# Substitutions in an antibody Fv against a Bacillota quinol monooxygenase

The starting design is an antibody Fv that sits across helices, strands and a loop of its target, a quinol monooxygenase from Bacillota. All structures and outcomes here are computed predictions, and none has been tested by experiment.

Starting design: VH: EVQLVESGAEVKKPGASVKVSCKASGYTFTDATFHWVRQAPGQRLEWMGWILWFIGYAKYSQKFQDRVTITRDTSASTAYMELSSLRSEDTAIYYCARDSDNGRYWGGFPGGGVLAYWGQGTLVTVSS VL: QSALTQPASVSGSPGQSITISCTGTSSDVENLDYVSWFQQHPGKAPKLMLYDVSKRPSGVSSRFSGSKSGNTASLTISGLQAEDEADYYCSSALSIDKYVFGGGTKLTVL

Target: MIKIVAKNYVKADKVKDYIELAKKLVIATNDKDAGCVHYQLYQDTKDPQVLTFLEEWESEEHLKQHMEAEHFKEMVPALSKFQEKPGELNIYRVAE

Modelled complex:
């Protein structure tokens, strides 16, 4: 079980466009990517420009396959154009 | 303190391959991004690609994508860069570099990182 | 053709201040908020001097400072010393497959 927190800082005037495209990525990922346990976009309650993907994957291999998928390769570069600065990526496994 | 120690200098003929290693020590990092950067004699630094350590996902610059393979061995704490179909213009010092572990990413990937840690460089000479 | 353009060389005398520019030259370089600067002495690996335009890593002298205006980032070295003589590179990540370095600037301390 791999958990991903991918926080994005979106340009103020691009928040709606970001959400619209990101929702298509969420749908495609849940529909097509094996091992996807959870994949959803969340908006910070204090800062509407902070958009975070919370993801859960069965394995590292499933996550790698997701990053190689055509919908990822098409949509993720397009989403990155709405960022005002680099985001933060955190990767977790269950604590042992 | 993070330390990156690369493998020794190599002399190769045109058409051969080379595999440079980069052993990391001093910290346990599972989400780091490792980069490979080369520098031909008297030339600028040239980015070749990176690997996300945790999952082994690699991405390459367009110039090298057909000839370069970046891998890692988690049990050995070592990253590798293999360059195939060597030409004389591939004569260069090859550096590994690691981000400062700030978790930063850009374009949906780790890769907007701050290259704070560098190996000593590996000279690869390609001569006929 | 580099996406980041630097002057080939700059020079200054001990105690002076000098500035090295790094200018984005393509549409891919729209955001210079994340420019890094590296110092490289002959035969040595690059050393990170600044990141995010103006932030200094621990152990880097306050004589090194950075700024940006428009599509140009600048490294300023005050109180020049002989050991500052080196090559200086700017860099930026433009996308997952476009991490770029400027062409480098040779600093000579006369």
């Amino acid at each position: 079980m791999i958990k991903i927190v991918a926080k994005n800082y979106v340009k103020a005037d691009k928040v709606k466009d970001y959400i619209e495209l990101a929702k298509k990525l969420v749908i495609a990922t849940n529909d097509k990517d094996a091992g996807c346990v959870h994949y959803q976009l969340y908006q910070d309650t204090k800062d509407p420009q902070v958009l975070t993907f919370l993801e859960e994957w069965e394995s590292e291999e499933h996550l790698k396959q997701h990053m190689e998928a055509e919908h990822f390769k098409e949509m993720v570069p397009a989403l990155s154009k709405f960022q005002e600065k680099p985001g933060e990526l955190n990767i977790y496994r269950v604590a042992e | 303190e993070v330390q990156l120690v690369e493998s020794g200098a190599e002399v190769k003929k045109p058409g051969a391959s080379v595999k440079v290693s980069c052993k990391a020590s001093g910290y346990t990092f599972t989400d780091a991004t490792f980069h490979w950067v080369r520098q031909a004699p008297g030339q600028r630094l040239e980015w070749m690609g990176w690997i996300l350590w945790f999952i082994g996902y690699a991405k390459y610059s367009q110039k090298f994508q057909d000839r370069v393979t970046i891998t890692r061995d988690t049990s050995a704490s070592t990253a590798y860069m293999e360059l195939s179909s060597l030409r004389s213009e591939d004569t260069a010092i090859y550096y590994c570099a690691r981000d400062s572990d700030n978790g930063r990413y850009w374009g949906g990937f780790p890769g907007g990182g701050v290259l704070a840690y560098w190996g000593q460089g590996t000279l690869v000479t390609v001569s006929s | 053709q580099s996406a980041l353009t630097q002057p080939a060389s700059v020079s200054g005398s001990p105690g002076q201040s000098i500035t090295i520019s790094c200018t984005g030259t393509s549409s891919d370089v729209e955001n210079l908020d994340y420019v890094s600067w590296f110092q490289q002495h002959p035969g040595k690996a690059p050393k990170l001097m600044l990141y995010d335009v103006s932030k200094r890593p621990s152990g880097v002298s306050s004589r090194f400072s950075g700024s940006k205006s428009g599509n140009t980032a600048s490294l300023t070295i005050s109180g020049l010393q002989a050991e500052d003589e080196a090559d200086y590179y700017c860099s930026s990540a433009l996308s997952i497959d476009k991490y770029v370095f400027g062409g480098g600037t040779k600093l000579t301390v006369l």

Numbering is sequential along each chain, not by an antibody scheme. Binder residues carry VH or VL, and unprefixed residues belong to the target.

In CDR-H2, VH Phe54 rests against Ile2, Ile91 and Arg93, while VH Ile55 and VH Tyr57 lie along the helical stretch from Glu60 to Glu68. CDR-H3 forms backbone hydrogen bonds with Gly87 and Leu89 and reaches Met67 and Phe72. VL Tyr34 touches Pro86.

Design 1. With arginine in place of VH Gly103 and histidine in place of VH Gly108, predicted binding gets better. VH Arg103 keeps the backbone hydrogen bond with Leu89, lies against Leu89 and Asn90, and hydrogen-bonds to Asn90. Where glycine only grazed the target, VH His108 meets Phe72 and hydrogen-bonds to Glu55, as suits a ring that is both aromatic and polar. Either substitution may supply the gain, and both enter the running best.

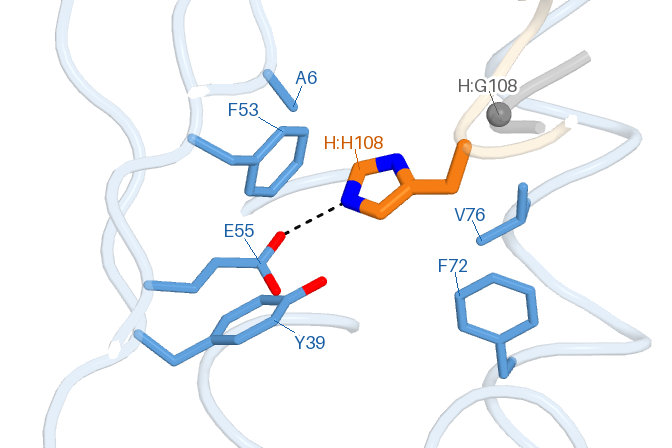
Histidine in place of VH Gly108, with the old side chain gray, the new one orange and target residues, including Glu55 and Phe72, blue. Here and below, any dashes link polar atoms that lie close in one sampled model; the description keeps to bonds found in a majority of the models.

Design 2. The predicted outcome of phenylalanine in place of VH Tyr57 and aspartate in place of VH Gly107 is a large loss of binding. In the running best, VH Tyr57 contacts Met67 and Glu68, and the VH Gly107 backbone hydrogen-bonds to Gln83. The variant cannot be placed reliably, so its contacts offer no explanation. A charged side chain may fit the glycine site poorly, or the lost hydroxyl may matter. Neither substitution is kept.

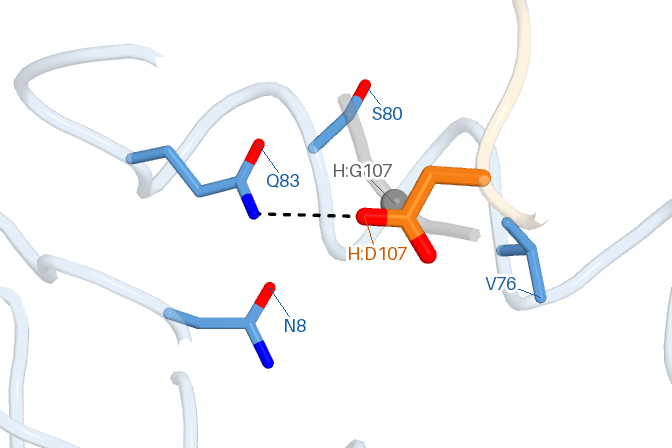
Aspartate in place of VH Gly107, with target Asn8, Val76, Ser80 and Gln83.

Design 3. As a result of lysine in place of VH Arg104 and proline in place of VH Tyr105, predicted affinity falls. The tyrosine spanned Ala6, Lys7 and Gly87 to Leu89, with hydrogen bonds to Lys7, Asn8 and Gly87, whereas the proline contacts only Pro86. VH Lys104 takes over the Gly87 backbone bond, but VH Arg103 loses its bonds to Leu89 and Asn90. Proline lacks a backbone NH and plausibly disturbs this pairing, although it is not tested alone. The running best stands.

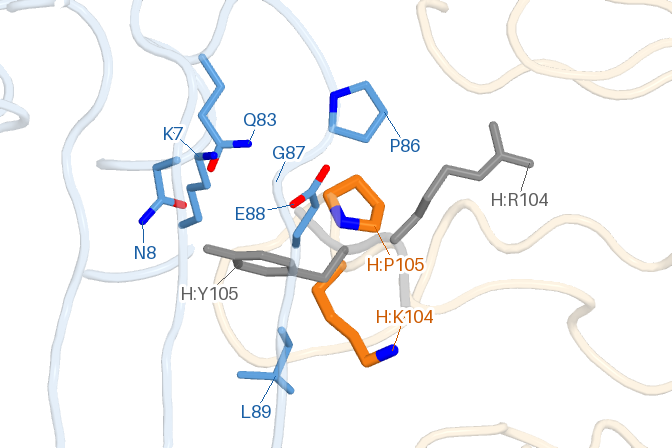
Proline in place of VH Tyr105 and lysine in place of VH Arg104, with target Lys7, Asn8 and Pro86 to Leu89.

Design 4. For tyrosine in place of VH Trp106, glycine in place of VH His108 and leucine in place of VL Ala93, predicted binding is about steady. The tryptophan's packing against Gln83, Lys85 and Pro86 gives way to glancing contacts, the histidine's bond to Glu55 disappears, and VL position 93 stays off the target. These losses do not explain a tie, but they suggest that neither replaced ring is indispensable here. The running best is unchanged.

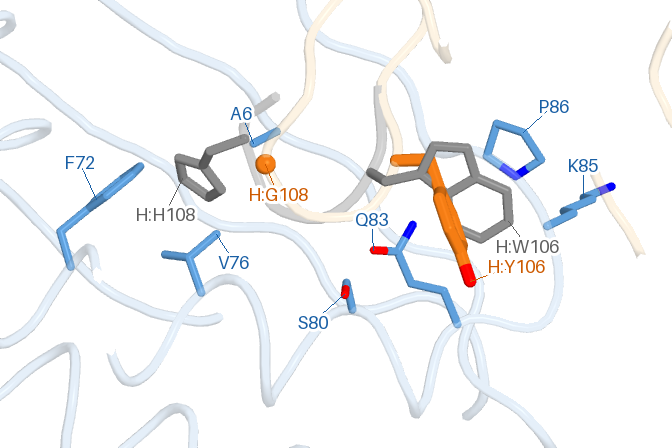
Glycine in place of VH His108 and tyrosine in place of VH Trp106, with target Phe72, Val76, Gln83 and Pro86.

Design 5. The pairing of threonine in place of VH Ile55 with tyrosine in place of VH Trp106 underperforms the running best in predicted binding. The isoleucine lay against Glu60, Leu63 and Met67, and the variant has no dependable pose for comparison. Because design 4 accommodates the same tyrosine, the smaller, more polar threonine is the likelier cause. Both are dropped.

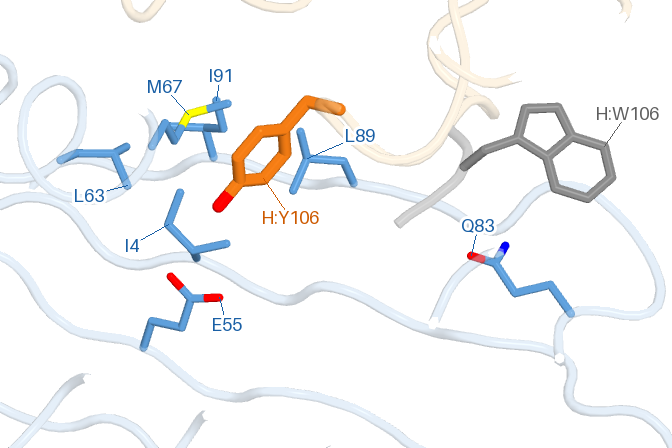
Tyrosine in place of VH Trp106, with the variant laid onto the earlier design's pose and target residues including Gln83, Leu89 and Ile91.

Design 6. With tryptophan in place of VH Leu52, predicted binding improves. Leucine scarcely reached Leu89 and Ile91, while the larger indole presses against both and against Met67. Nearby, VH Ile55 gives up Met67 and VH Phe54 gains Arg93. This single substitution earns the credit, probably by covering a hydrophobic patch more fully, and is carried forward.

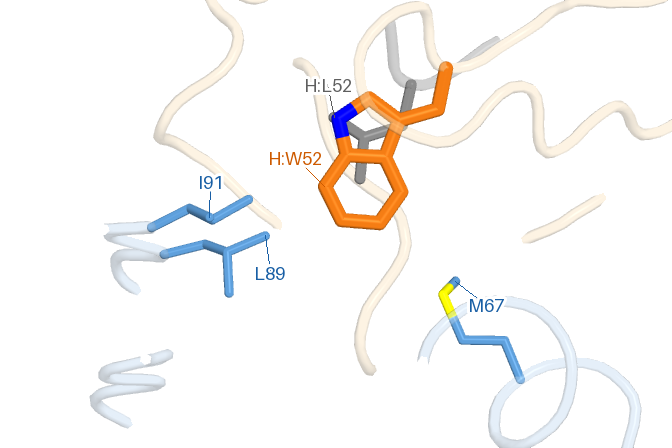
Tryptophan in place of VH Leu52, with target Met67, Leu89 and Ile91.

Design 7. When it comes to threonine in place of VH Asp31, glutamine in place of VH Gly56 and phenylalanine in place of VH Trp106, modelled binding gets better. VH Thr31 reaches Leu89 and Ile91, a nonpolar surface likely to suit it better than aspartate, which made no lasting contact. VH Gln56 adds a backbone hydrogen bond to Lys64, and VH Phe106 keeps Pro86 but releases Lys85. VH Trp52 and VH Phe54 both gain Leu63. All three substitutions join the running best, their separate shares unknown.

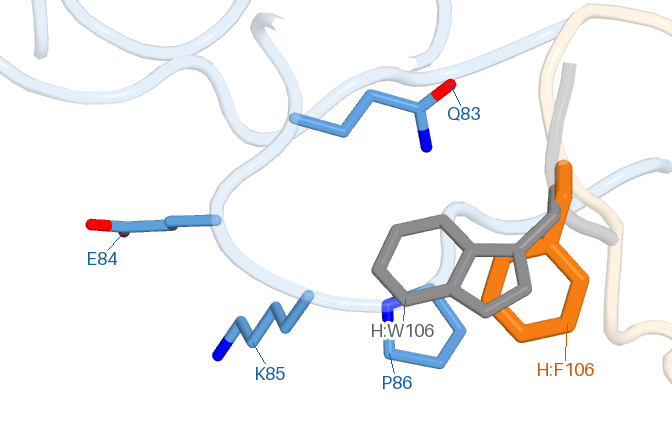
Phenylalanine in place of VH Trp106, with target Gln83 to Pro86.

Design 8. The computed outcome of glutamine in place of VH Tyr57, leucine in place of VH Tyr105 and tyrosine in place of VL Asn31 is a large loss of binding. VH Tyr57 lay against Met67 and bonded to its backbone, VH Tyr105 covered Gly87 to Leu89, and VL Asn31 had no stable contact. Removing two interface rings is a plausible cause, but no trustworthy pose emerges to support it. The set is discarded.

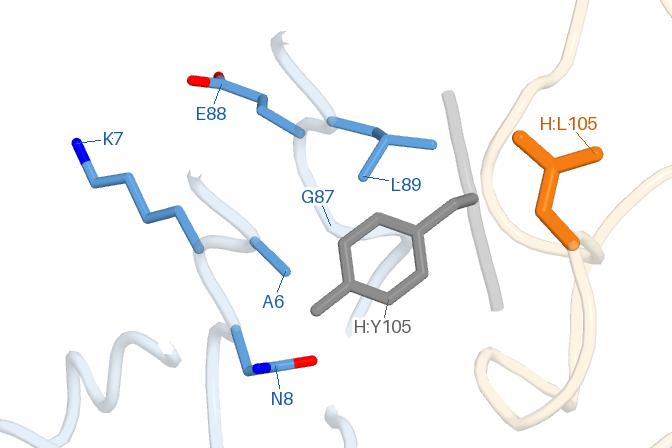
Leucine in place of VH Tyr105, with the variant laid onto the earlier design's pose beside target Ala6 to Asn8 and Gly87 to Leu89.

Design 9. As a result of phenylalanine in place of VH Asn102, predicted affinity declines. Neither residue holds a consistent contact with the target, so the contacts leave this result unexplained. Asparagine stays.

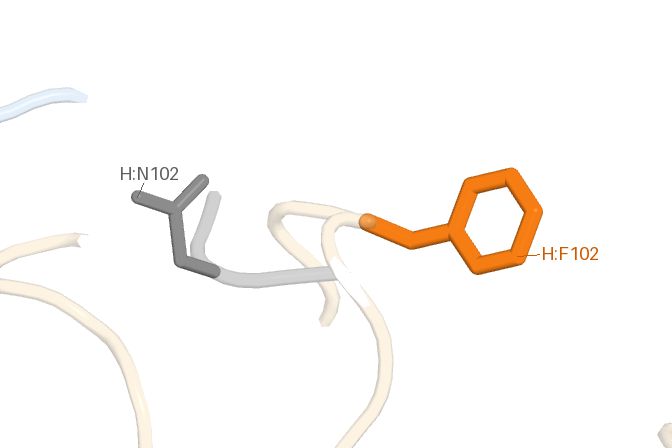
Phenylalanine in place of VH Asn102, with the old binder laid onto the new pose and no target residue near enough to draw.

Design 10. For glycine in place of VH Phe54 and histidine in place of VH Phe106, predicted binding is much lower. VH Gly54 loses the ring's contacts with Ile2, Leu63 and Ile91, VH His106 lets go of Pro86, and VH Trp52 loses Leu63. Glu68 gains a hydrogen bond from VH Tyr57 and a salt bridge with VH Lys59, but these apparently cannot offset the lost nonpolar packing. Both phenylalanines are retained.

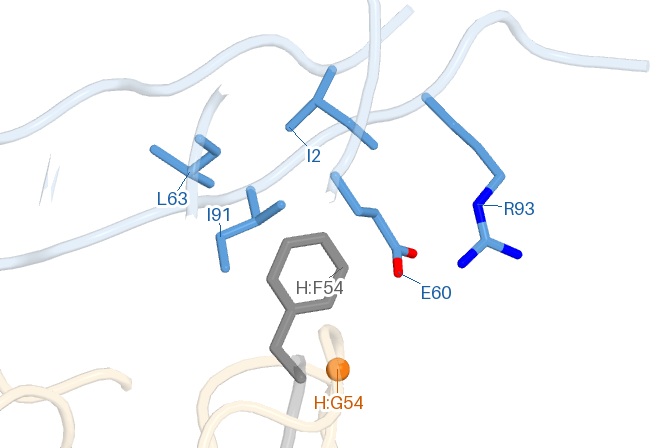
Glycine in place of VH Phe54, with target Ile2, Glu60, Leu63 and Ile91.

Design 11. Threonine in place of VL Ala93 roughly matches the running best in predicted binding. Neither side chain engages the target, as with leucine in design 4, which suggests that this position has little influence. Alanine remains.

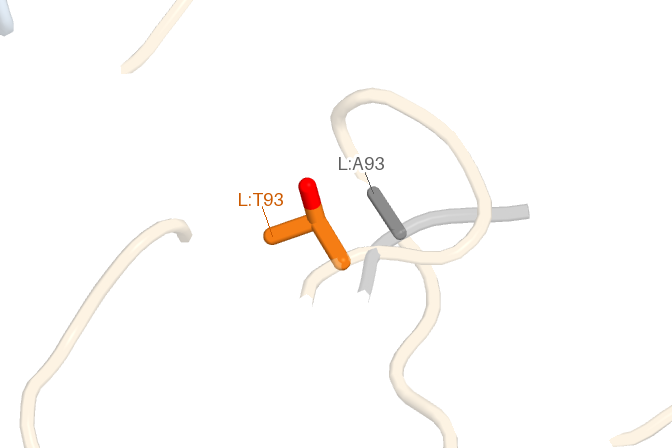
Threonine in place of VL Ala93, with no target residue near enough to draw.

Design 12. With methionine in place of VH Phe54 and leucine in place of VH Phe109, modelled binding suffers greatly. VH Met54 keeps Ile91 but not Ile2 or Leu63, and VH Trp52 again loses Leu63. VH Leu109 no longer holds Phe72 or Val76. Both replacements are hydrophobic, so ring size and shape seem to matter at one or both sites. Neither is adopted.

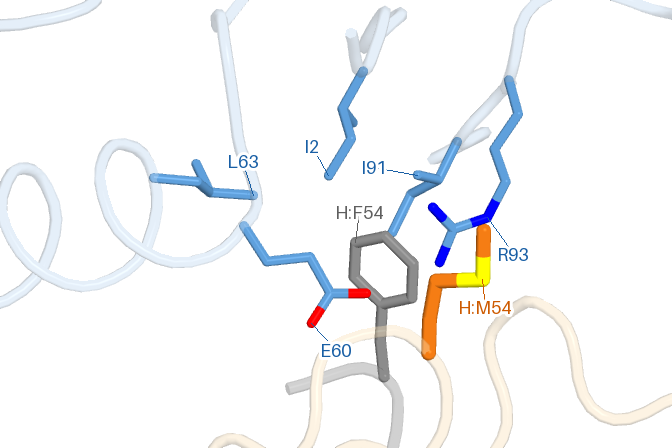
Methionine in place of VH Phe54, with target Ile2, Leu63 and Ile91.

Design 13. When it comes to tyrosine in place of VH Phe54 and leucine in place of VH Ile55, predicted binding gets worse. VH Leu55 preserves the contacts with Glu60, Leu63 and Lys64, but VH Tyr54 retains only Ile91, and VH Trp52 once more loses Leu63. A few contacts gained elsewhere do not compensate. Together with designs 10 and 12, this suggests that phenylalanine fits the patch especially well, though no design isolates it. The running best holds.

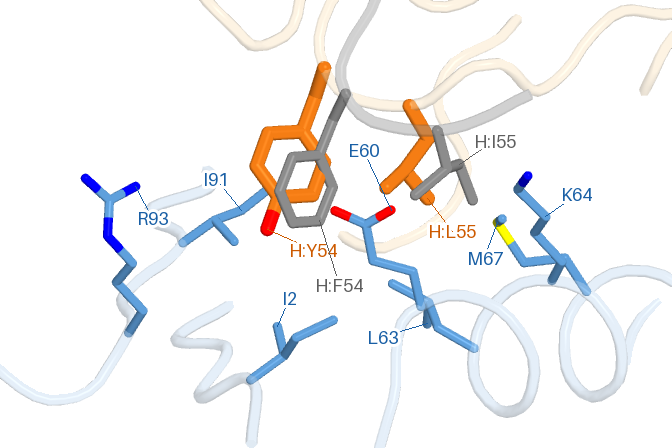
Tyrosine in place of VH Phe54 and leucine in place of VH Ile55, with target Ile2, Glu60, Leu63, Lys64 and Ile91.

Design 14. The predicted outcome of phenylalanine in place of VH Leu115 and glutamate in place of VL Ile96 is an improvement in binding. Neither old residue had a steady contact, and of the new ones only VL Glu96 brushes the target, at Pro77. CDR-H3, however, now sits differently: VH Asn102 bonds to Leu89 and Asn90, and VH Arg104 replaces VH Tyr105 as the backbone partner of Gly87. The gain may therefore be indirect and cannot be assigned to either substitution. Both are carried forward.

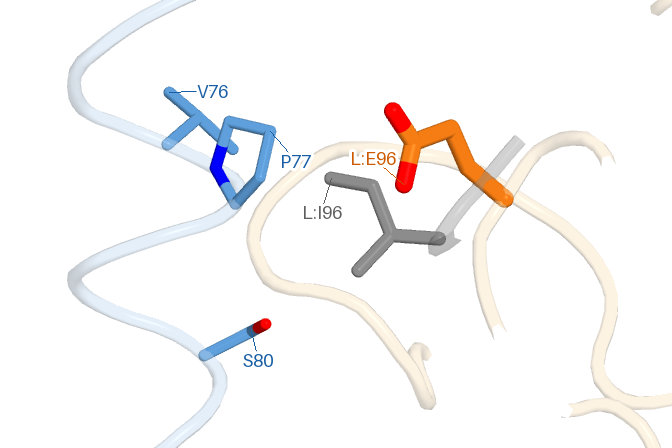
Glutamate in place of VL Ile96, with target Val76, Pro77 and Ser80.

Design 15. As a result of tyrosine in place of VH Arg104 and asparagine in place of VL Asp97, computed affinity drops. VH Tyr104 keeps the Gly87 pairing and adds hydrogen bonds to Asn8 and the Lys7 backbone, but lacks the arginine's backbone bond to Gln83. VH Tyr57 also loses its bond to Met67, and VL position 97 has no stable contact before or after. The new bonds apparently do not repay the losses, and the pair is set aside.

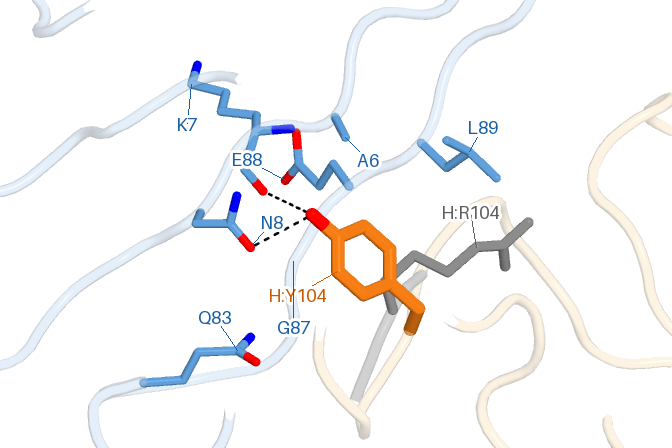
Tyrosine in place of VH Arg104, with target Lys7, Asn8, Gln83 and Gly87 to Leu89.

Design 16. For phenylalanine in place of VH Asn102, now on the newer running best, predicted binding is much lower. The ring contacts Met67 and Leu89, but the asparagine's hydrogen bonds to Leu89 and Asn90 vanish, and VH Arg104 comes away from Gly87 and Leu89. Breaking this network may explain why the penalty exceeds that of design 9, where the asparagine was not engaged. Asparagine is kept.

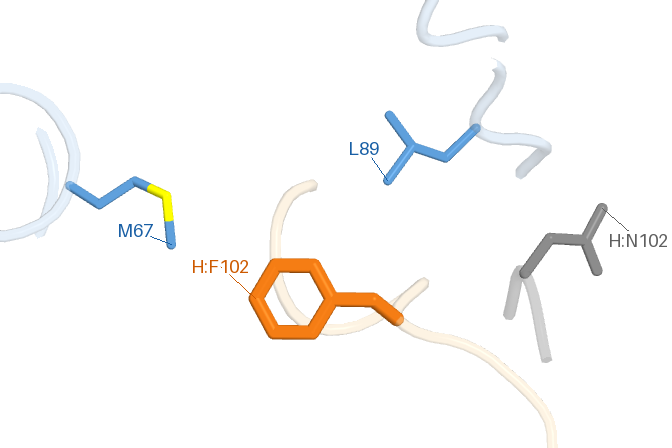
Phenylalanine in place of VH Asn102, with the old binder laid onto the new pose beside target Met67 and Leu89.

Design 17. The combination of tyrosine in place of VH Arg104 and tyrosine in place of VH Pro110 underperforms the running best in predicted binding. VH Tyr104 gains Ala6 and Glu88 but again lacks the Gln83 bond, while VH Asn102 loses its bond to Asn90. VH position 110 has no steady contact with either residue. The recurrence casts suspicion on VH Tyr104, although it never appears alone. Neither substitution is retained.

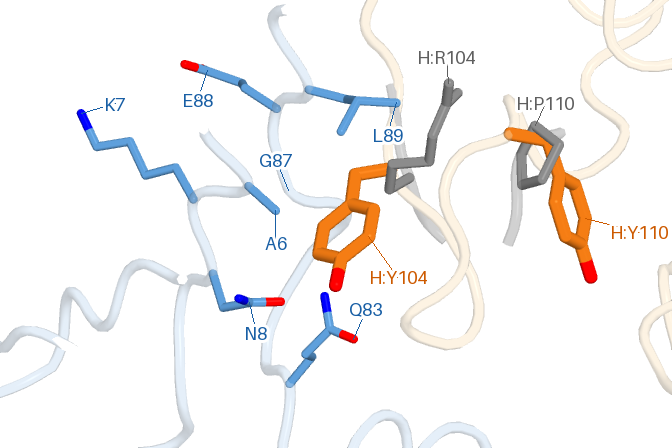
Tyrosines in place of VH Arg104 and VH Pro110, with target Ala6, Gln83 and Gly87 to Leu89.

Design 14 is the best overall, with a confidently modelled interface and predicted binding far better than at the start. It carries VH Thr31, VH Trp52, VH Gln56, VH Arg103, VH Phe106, VH His108, VH Phe115 and VL Glu96.

Final design: VH: EVQLVESGAEVKKPGASVKVSCKASGYTFTTATFHWVRQAPGQRLEWMGWIWWFIQYAKYSQKFQDRVTITRDTSASTAYMELSSLRSEDTAIYYCARDSDNRRYFGHFPGGGVFAYWGQGTLVTVSS VL: QSALTQPASVSGSPGQSITISCTGTSSDVENLDYVSWFQQHPGKAPKLMLYDVSKRPSGVSSRFSGSKSGNTASLTISGLQAEDEADYYCSSALSEDKYVFGGGTKLTVL

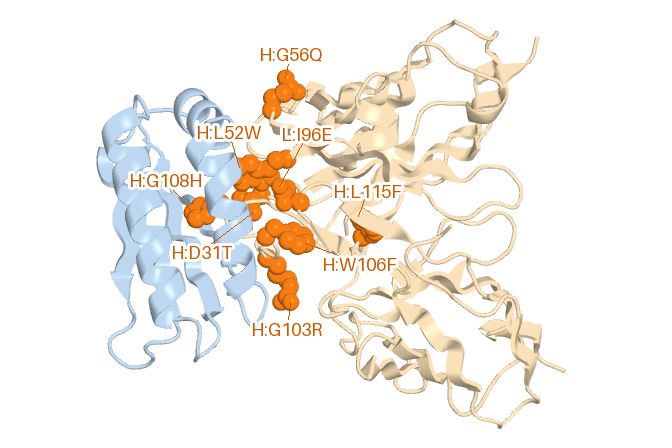
The whole final complex, with the target pale blue, the binder pale orange and side chains that differ from the start as orange spheres.

The predictions favor an interface carried by CDR-H2 and CDR-H3. The target's hydrophobic patch of Ile2, Leu63, Met67, Leu89 and Ile91 is best served by tryptophan at VH 52, the only individually demonstrated gain, with phenylalanine at VH 54 and isoleucine at VH 55. Threonine at VH 31 and tyrosine at VH 57 border this patch. Along Gly87 to Asn90, the favored arrangement is backbone pairing through VH Asn102 and VH Arg104, with VH Gly107 bonding to Gln83. The rings of VH His108 and VH Phe109 cover Phe72, although the histidine appears replaceable in an earlier design, and VH Tyr105 and VL Tyr34 meet Pro86.

The predictions disfavor phenylalanine at VH 102. On the weaker evidence of combined substitutions, they also disfavor replacing VH Phe54, VH Tyr57 or VH Tyr105, and introducing threonine at VH 55, tyrosine at VH 104, aspartate at VH 107 or leucine at VH 109. Added polar contacts do not appear to help when they come at the cost of the hydrophobic packing or the existing backbone hydrogen bonds.